Tuning a nanobody against an N-acetyltransferase

The target is an N-acetyltransferase from Micromonosporaceae, possibly just one domain of it: MRVRPATVEDAAAIATVHVRTWQLTYRNQIPQVYLEQLDVTTRREQWQRRLRTRPAAVVLVLEHETAGVVGFVAAEAGEVQAIYILPAFQGRGGGRRLMSAALDALRAGGDEGATLWVLATNEPARRFYEAGGWHPDGTTRTEDFGGEPVEELRYRRRSTIAE

The starting binder is a nanobody: QVQLVETGGGLVQTGGSLRLSCKASGRTSDIYAVGWFRQAPGKERDFVAKIDFIERVTTYADSVKGRFTISRDNASNMVYLLMNNLKPEDTAVYYCAAAVTFVEDLTNEKLYDYWGQGTQVTVSS

Structure prediction before any mutation:
């Protein structure tokens, strides 16, 4: 598997990864009614617009030799906004490579550190971030997914250019 | 291509309520989300609340959770911030902002594309 910049032609594959990973990862954390209404066609159009109109944004894909795009990372404004890999392709180092490439790109754009948000209940993701040098910074928020409040934690990672 | 106008600010006593309004005009069909931010004198601008228009997720800063409610009226292109149980620490200029591109975290002010001029809210003891 390799990491490369996304193009507008990747929007459909990114949207599929995004929607399917949400539906599987958050099954017991976010209301099922909300997850079931997620629409790949709508998300594809949103990704097409994002890829055309935000040239400062970092969007990278994880590409498998035979399966195509199986993961992605999106980062902008000192923040890793999304990192997802299809479950069948997790645990193979792809997540670490996506994250490393996103952080390098943020640093090249002038950001000295980065933040991200994670659901408090998403223990596997929190372990992944902590193993990668991320730490909770004490900031939290609550998102309401159709009447169900979900707590999220902000994680922070400092620039490692000196390391 | 999008203009935002805040109204409803003013002077209110501690424990009181205000409702702020954000009216969008121009290419409003492009709007993905509206957020409210506030800036107290001598402080950085802080996130207050946001609502996205497609997935209908609302997000609140912990400092206003349970006291403030963000809502949208699709017919009038209005977004409201109902502020209950106001405290002196809520005193600030309140700004509405619009994002026209889908992004996952809209608590980050740098990801909003259009901004209103702001409306003053003053909470007296």
């Amino acid at each position: 598997m390799r990491v490369r910049p996304a193009t507008v032609e990747d929007a459909a594959a990114i949207a599929t990864v995004h929607v399917r990973t949400w539906q599987l990862t958050y099954r017991n954390q976010i209301p099922q009614v909300y997850l079931e209404q997620l629409d790949v066609t709508t998300r594809r159009e949103q990704w097409q617009r994002r890829l055309r109109t935000r040239p400062a944004a970092v969007v990278l894909v994880l590409e498998h030799e035979t399966a195509g795009v199986v993961g992605f990372v999106a980062a902008e404004a000192g923040e890793v906004q999304a990192i997802y890999i299809l479950p069948a392709f997790q645990g193979r180092g792809g997540g670490r490579r996506l994250m490393s490439a996103a952080l390098d790109a943020l640093r090249a754009g002038g950001d000295e550190g980065a933040t991200l948000w994670v659901l408090a209940t998403n223990e596997p993701a929190r372990r992944f971030y902590e193993a990668g040098g991320w730490h909770p910074d004490g900031t939290t928020r609550t998102e309401d997914f159709g009447g169900e409040p979900v707590e999220e934690l902000r994680y922070r990672r400092r620039s490692t250019i000196a390391e | 291509q999008v203009q935002l106008v805040e109204t409803g600010g003013g002077l209110v006593q501690t424990g009181g309520s205000l409702r702020l309004s954000c009216k969008a005009s121009g290419r409003t069909s492009d709007i993905y989300a509206v957020g409210w931010f506030r800036q107290a004198p001598g402080k950085e601008r802080d996130f207050v609340a946001k609502i996205d228009f497609i997935e209908r997720v609302t997000t609140y800063a912990d400092s206003v959770k349970g006291r403030f409610t963000i809502s949208r009226d699709n017919a009038s292109n209005m977004v409201y911030l109902l502020m209950n149980n106001l405290k002196p620490e809520d005193t600030a200029v309140y700004y509405c902002a619009a994002a026209v591109t889908f992004v996952e975290d809209l608590t980050n002010e740098k990801l909003y594309d259009y901004w209103g001029q702001g409306t003053q809210v003053t909470v007296s003891s």

Numbering runs sequentially along each chain, with no antibody scheme. Structures and binding changes alike come from a computational model, not from measurement.

On the target, a helical patch offers His18, Arg43, Trp47, Arg49 and Arg50, with Arg54 in the following loop. Strands supply Glu76, Glu79, Gln81, Trp117 and the stretch from Thr140 to Asp144. The binder's CDR3 loop spans both regions, while CDR2 and the adjoining framework pair backbones with target Thr142 and Asp144.

Each candidate adds one or more swaps to the incumbent, the best design so far. Swaps always name binder residues.

Q: Does Arg56Gly improve predicted binding over the starting design?

A: No, it is on a par. This CDR2 arginine has no steady target contact, and glycine only grazes target Asp144, so little seems to be at stake. The swap is not kept.

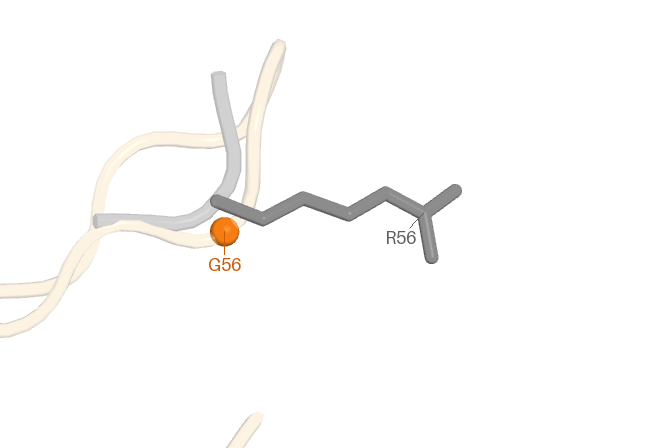
Arg56Gly has no target residue near enough to draw; close-ups show the old side chain in gray, the new in orange and target residues in blue. Each close-up shows one of several predicted models, with close polar atoms joined by dashes; the text follows the consensus of the predictions, so the two can differ.

Q: How do Arg56Leu and Asn108Asp together alter the interaction?

A: The predicted interaction is diminished. Leu56 merely brushes target Asp144. In CDR3, Asn108 hydrogen-bonds to target Glu79 and the Ala77 backbone, and aspartate loses both bonds. Replacing a donor with a negative charge near a glutamate is the likely problem, though it isn't tested alone.

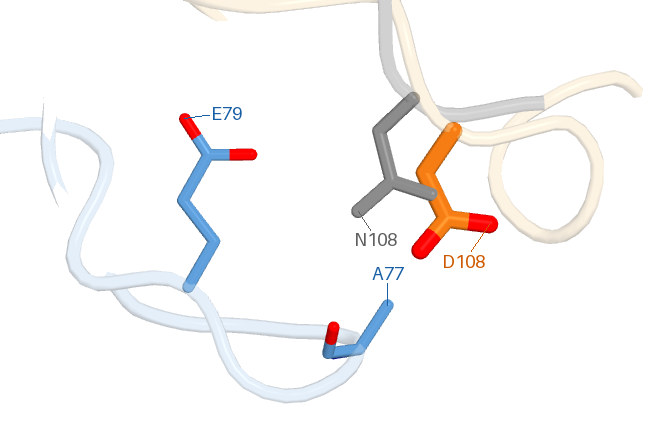
Asn108Asp with target Ala77 and Glu79.

Q: Is Val103Tyr with Asn108Tyr better, worse or a tie?

A: Worse, the model says. Tyr103 keeps valine's packing on target Arg50 and Arg54, reaches Glu76 and Gln81, and adds hydrogen bonds. But Tyr108 only rests on target Ala77, without asparagine's bonds, and binder Glu104 loses its salt bridge to target Arg50. Those losses may outweigh the gains.

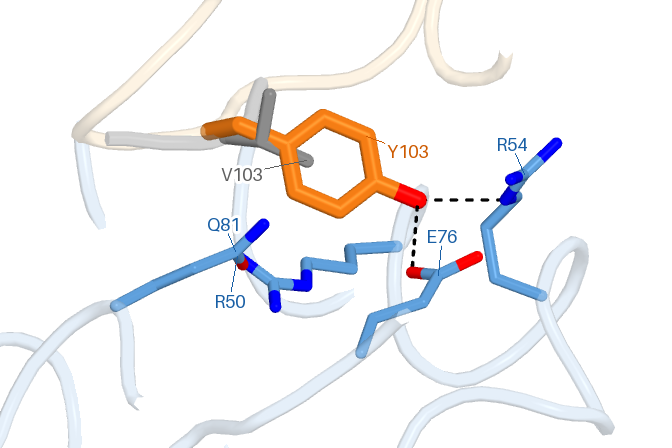
Val103Tyr with target Arg50, Arg54, Glu76 and Gln81.

Q: Does Asp105Ser enhance binding?

A: Yes, it enhances predicted binding. This CDR3 aspartate salt-bridges target Arg141 and hydrogen-bonds to Trp117, but sits close to the like-charged Glu79. Serine's neutral hydroxyl bonds to both Glu79 and Arg141, presumably relieving the repulsion. Binder Glu104 also gains a bond to target His18. This candidate becomes the incumbent.

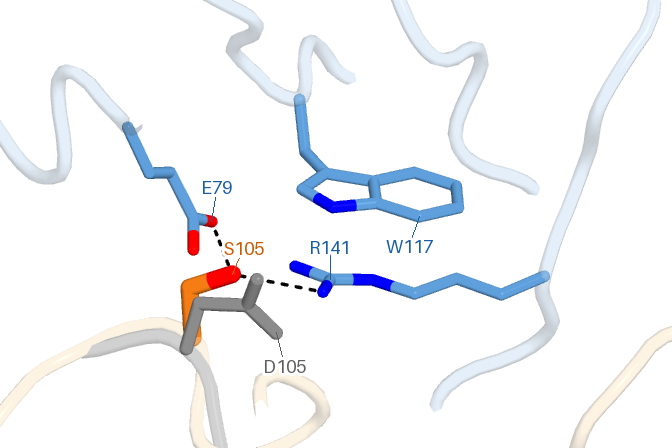
Asp105Ser with target Glu79, Trp117 and Arg141.

Q: Is the binder worse than the incumbent after Thr107Glu?

A: Yes, it is expected to bind worse. Thr107, in CDR3, packs against target Arg141 and hydrogen-bonds to it. Glutamate makes a salt bridge there and touches Trp117, but binder Asn108 loses target Glu79 and binder Glu104 loses its bond to target His18. The longer side chain may unsettle the loop.

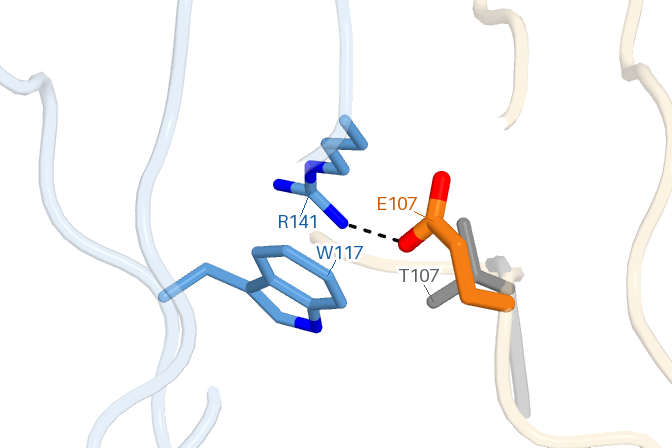
Thr107Glu with target Trp117 and Arg141.

Q: Would Thr58Phe, Thr59Asp and Phe102Tyr leave it binding any differently?

A: Yes, far more weakly in the model. In CDR2, Phe58 keeps the backbone bond to target Asp144. Asp59 gains a salt bridge to target Arg141, but replaces threonine's hydrogen bond to Glu143 with a like-charge encounter. In CDR3, Tyr102 bonds to target Arg43 while losing phenylalanine's Trp47 packing and backbone bond to Arg50. Either of the last two swaps could be costly.

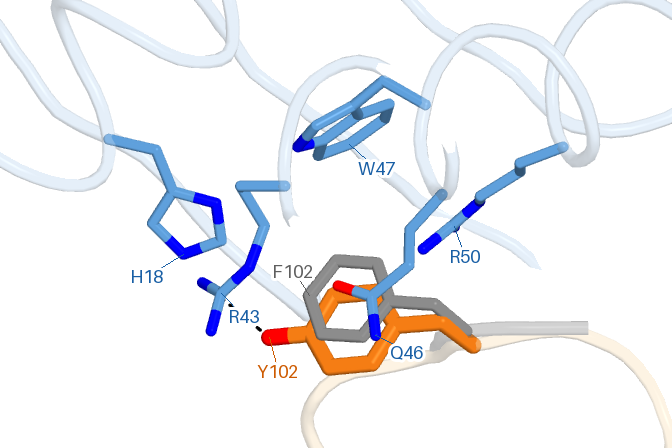
Phe102Tyr with target His18, Arg43, Gln46, Trp47 and Arg50.

Q: Does Thr107His improve on the incumbent?

A: No, predicted binding declines. Histidine retains a hydrogen bond to target Arg141 and adds one to Trp117, yet binder Asn108 again loses target Glu79. The ring may be too bulky here.

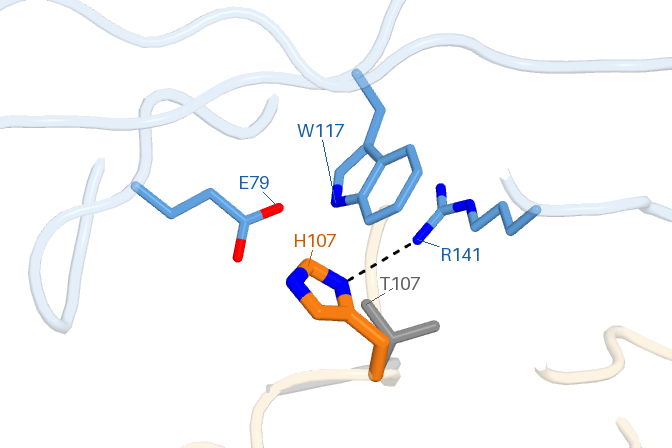
Thr107His with target Glu79, Trp117 and Arg141.

Q: What does Thr107Asp do to the interaction?

A: It diminishes the modelled interaction. Aspartate turns threonine's hydrogen bond with target Arg141 into a salt bridge and bonds to Trp117, but lies near Glu79. That probably recreates the repulsion seen with binder Asp105.

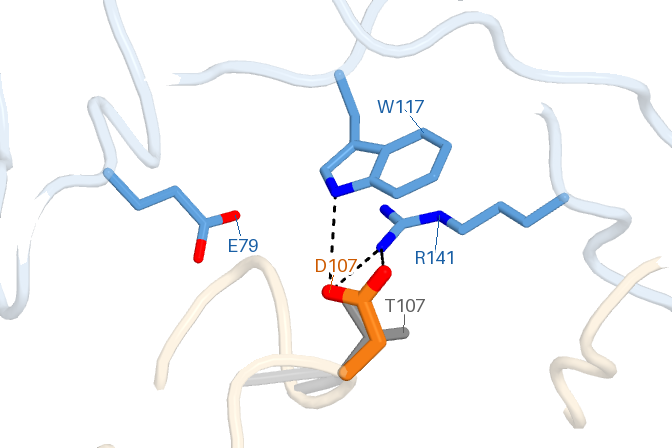
Thr107Asp with target Glu79, Trp117 and Arg141.

Q: Better, worse or tie for Thr59Ser, Glu104Asp and Ser105Pro together?

A: Far worse, by prediction. In the incumbent, Thr59 bonds to target Glu143, Glu104 to target His18 and Arg50, and Ser105 to target Glu79 and Arg141. The model cannot place this candidate reliably, so contacts can't explain the result. Proline lacks serine's hydroxyl and constrains the backbone, but no swap can be singled out.

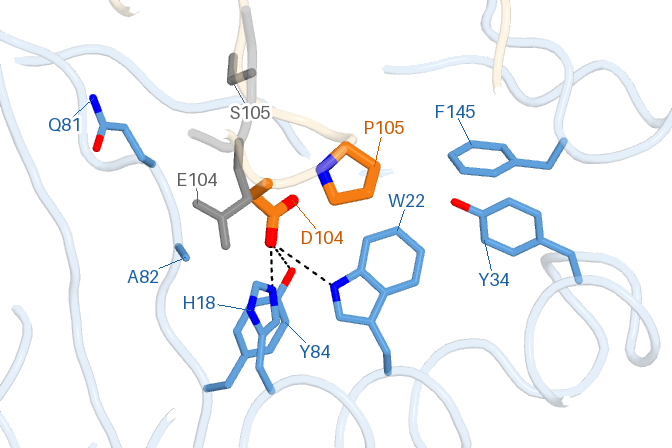
Glu104Asp and Ser105Pro with target His18, Trp22, Tyr34, Gln81, Ala82, Tyr84 and Phe145.

Q: Does Ser105Tyr enhance binding?

A: No, it reduces computed binding. The ring lies against target Arg141, Glu143 and Glu152, but serine's hydrogen bonds vanish, as does binder Asn108's bond to target Glu79. Extra surface seems a poor exchange among these charged residues.

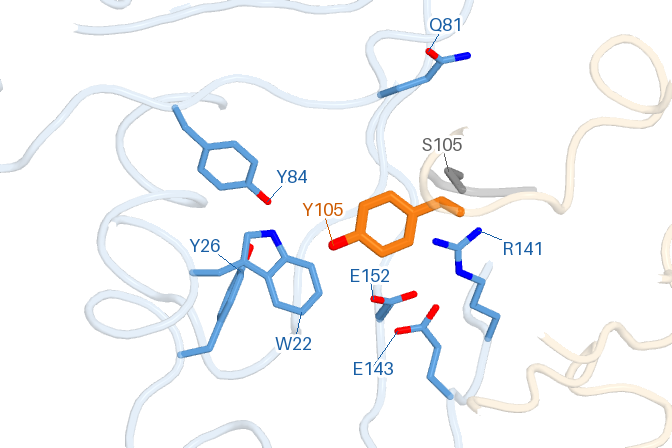
Ser105Tyr with target Trp22, Tyr26, Gln81, Tyr84, Arg141, Glu143 and Glu152.

Q: Do Thr58Lys and Val103Ile make a worse binder than the incumbent?

A: No, it is predicted to bind better. Lys58 preserves the backbone bond to target Asp144. Ile103 keeps valine's packing on target Arg50 and Arg54 and extends to Gln81. The snugger fit may help, as may a positive charge near an acidic strand, but neither swap is isolated. Although binder Thr59 and Thr101 each lose a hydrogen bond, this is the new incumbent.

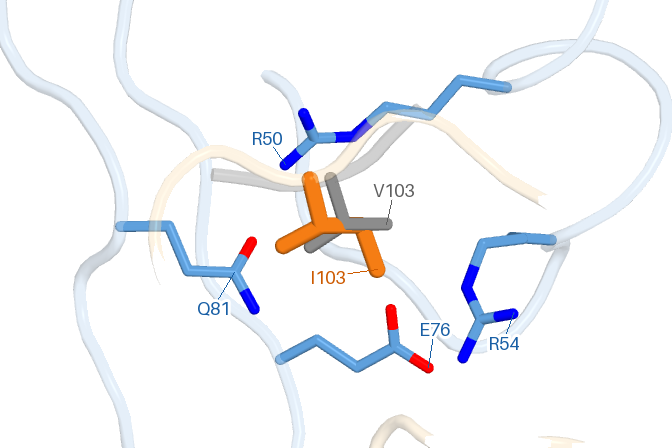
Val103Ile with target Arg50, Arg54, Glu76 and Gln81.

Q: Would Ile54Asp change how it binds?

A: No, predicted binding is essentially the same. Both residues only skim target Gln46, suggesting this CDR2 position is peripheral. Binder Thr59 regains its bond to target Glu143, but the incumbent stays.

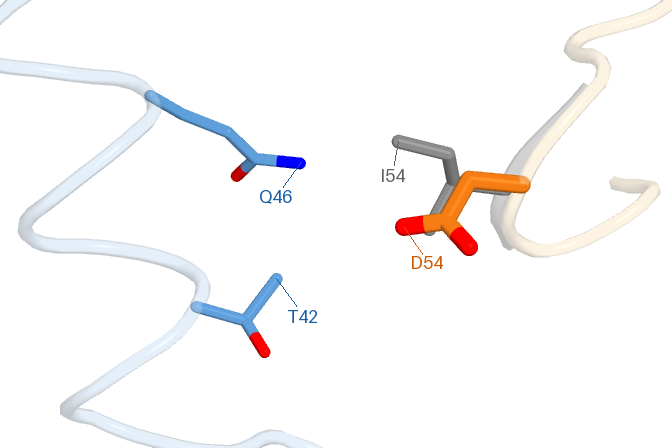
Ile54Asp with target Thr42 and Gln46.

Q: Is binding improved by Phe102Leu with Ser105Phe?

A: No, it declines in the model. Leu102 still touches target Arg43 and Gln46, but loses His18 and the backbone bond to Arg50. Phe105 packs on target Trp22, Glu143 and Phe145 and reaches Arg141 through its backbone, but gives up the Glu79 bond. Both swaps plausibly contribute.

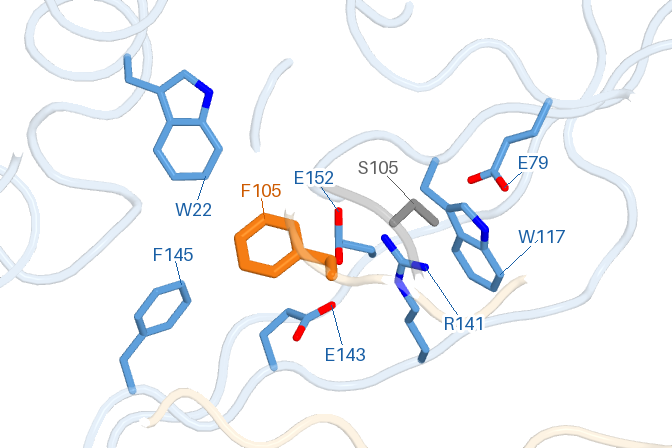
Ser105Phe with target Trp22, Glu79, Trp117, Arg141, Glu143, Phe145 and Glu152.

Q: How do Thr107Ile and Leu111Gly alter the interaction?

A: The predicted interaction is greatly diminished. Ile107 packs on target Trp117 and Arg141 without threonine's hydrogen bond. Glycine removes the CDR3 leucine's packing on target Glu76 and Ala77, and binder Ile103 comes away from target Arg50 and Arg54. The leucine may brace the loop, though both swaps could matter.

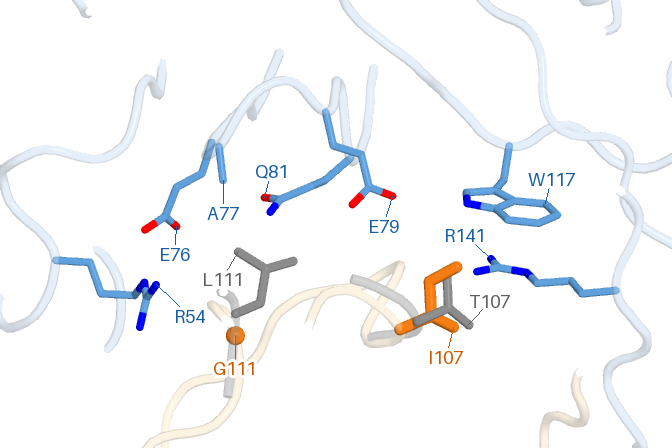
Thr107Ile and Leu111Gly with target Arg54, Glu76, Ala77, Glu79, Gln81, Trp117 and Arg141.

Q: Should Ser105Leu be tagged better, worse or tie?

A: Worse, as computed. Leucine packs on target Arg141, Glu143 and Glu152 and makes a backbone bond to Arg141, but cannot bond to Glu79 as serine does. As with tyrosine, bulk appears not to replace a well-placed hydroxyl.

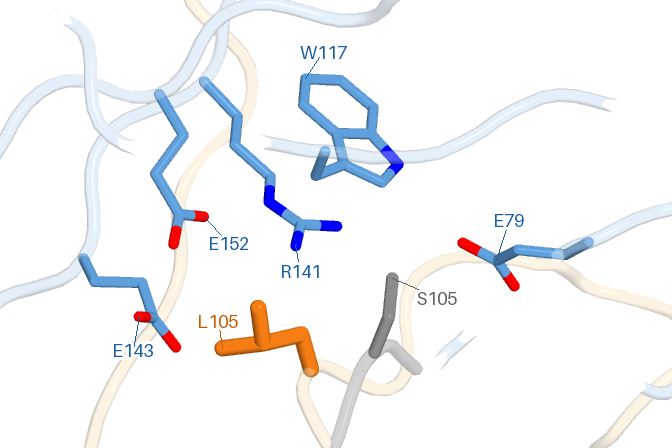
Ser105Leu with target Glu79, Trp117, Arg141, Glu143 and Glu152.

Q: Does Leu111Arg enhance binding?

A: No, it sharply reduces predicted binding. Arginine salt-bridges target Glu79 and bonds to the Glu76 backbone, but leucine's packing disappears, and binder Ile103 again leaves target Arg50 and Arg54. Since this swap comes alone, it strengthens the case for leucine as a brace.

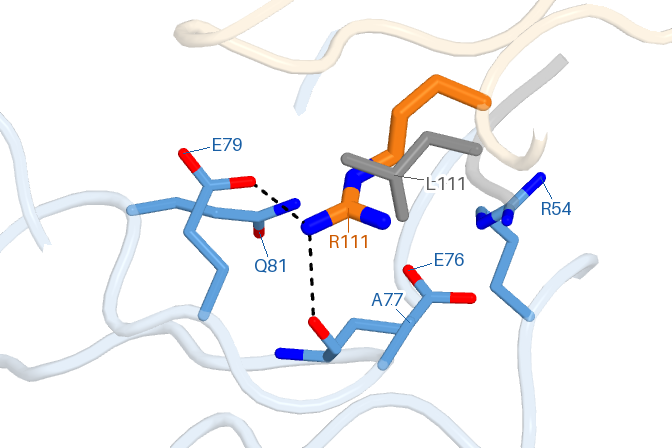
Leu111Arg with target Arg54, Glu76, Ala77, Glu79 and Gln81.

Q: Is the binder worse after Arg56Gly, Thr107Ser and Lys110Arg?

A: No, it is expected to bind better. Position 56 still only grazes target Asp144, and Ser107 keeps the hydrogen bond to target Arg141 while shedding threonine's packing. In CDR3, Lys110 simply rests on target Ala77; arginine adds a bond to that backbone and a salt bridge to target Asp111. That is the likeliest gain, though it isn't isolated. This candidate becomes the incumbent.

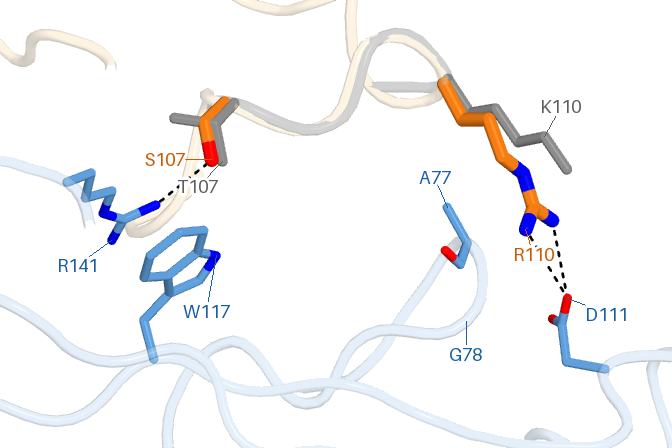
Lys110Arg and Thr107Ser with target Ala77, Gly78, Asp111, Trp117 and Arg141.

That incumbent is the best design overall: QVQLVETGGGLVQTGGSLRLSCKASGRTSDIYAVGWFRQAPGKERDFVAKIDFIEGVKTYADSVKGRFTISRDNASNMVYLLMNNLKPEDTAVYYCAAAVTFIESLSNERLYDYWGQGTQVTVSS

It carries Arg56Gly, Thr58Lys, Val103Ile, Asp105Ser, Thr107Ser and Lys110Arg. It is predicted to bind far better than the start, with a confidently modelled interface.

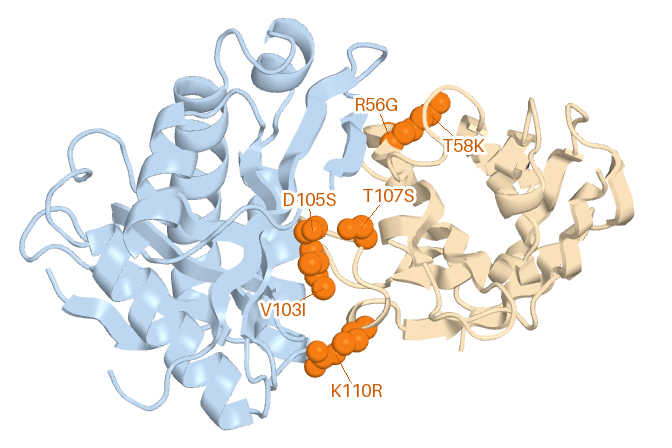
The final complex, target pale blue and binder pale orange, with side chains that differ from the start as orange spheres.

So what does this target want? The predictions favor nonpolar packing from binder Phe102 against target His18 and Trp47, from binder Ile103 along target Arg50 and Arg54, and from binder Leu111 on target Glu76 and Ala77. Around target Glu79 and Arg141, they favor small, neutral hydrogen-bonding side chains at binder positions 105, 107 and 108: serine, serine or threonine, and asparagine respectively.

The favored design also pairs binder Arg110, Asp30, Glu55 and Asp113 with target Asp111, Arg49, Arg43 and Arg54. It keeps binder Glu104 on target His18, and backbone bonds from binder positions 58 and 60 to the target strand. Binder positions 54 and 56 look tolerant.

The predictions argue against acids near target Glu79, bulk at binder 105 or 107, and giving up binder Leu111. A new salt bridge is a poor bargain here when it brings a like charge close or displaces the loop's other contacts.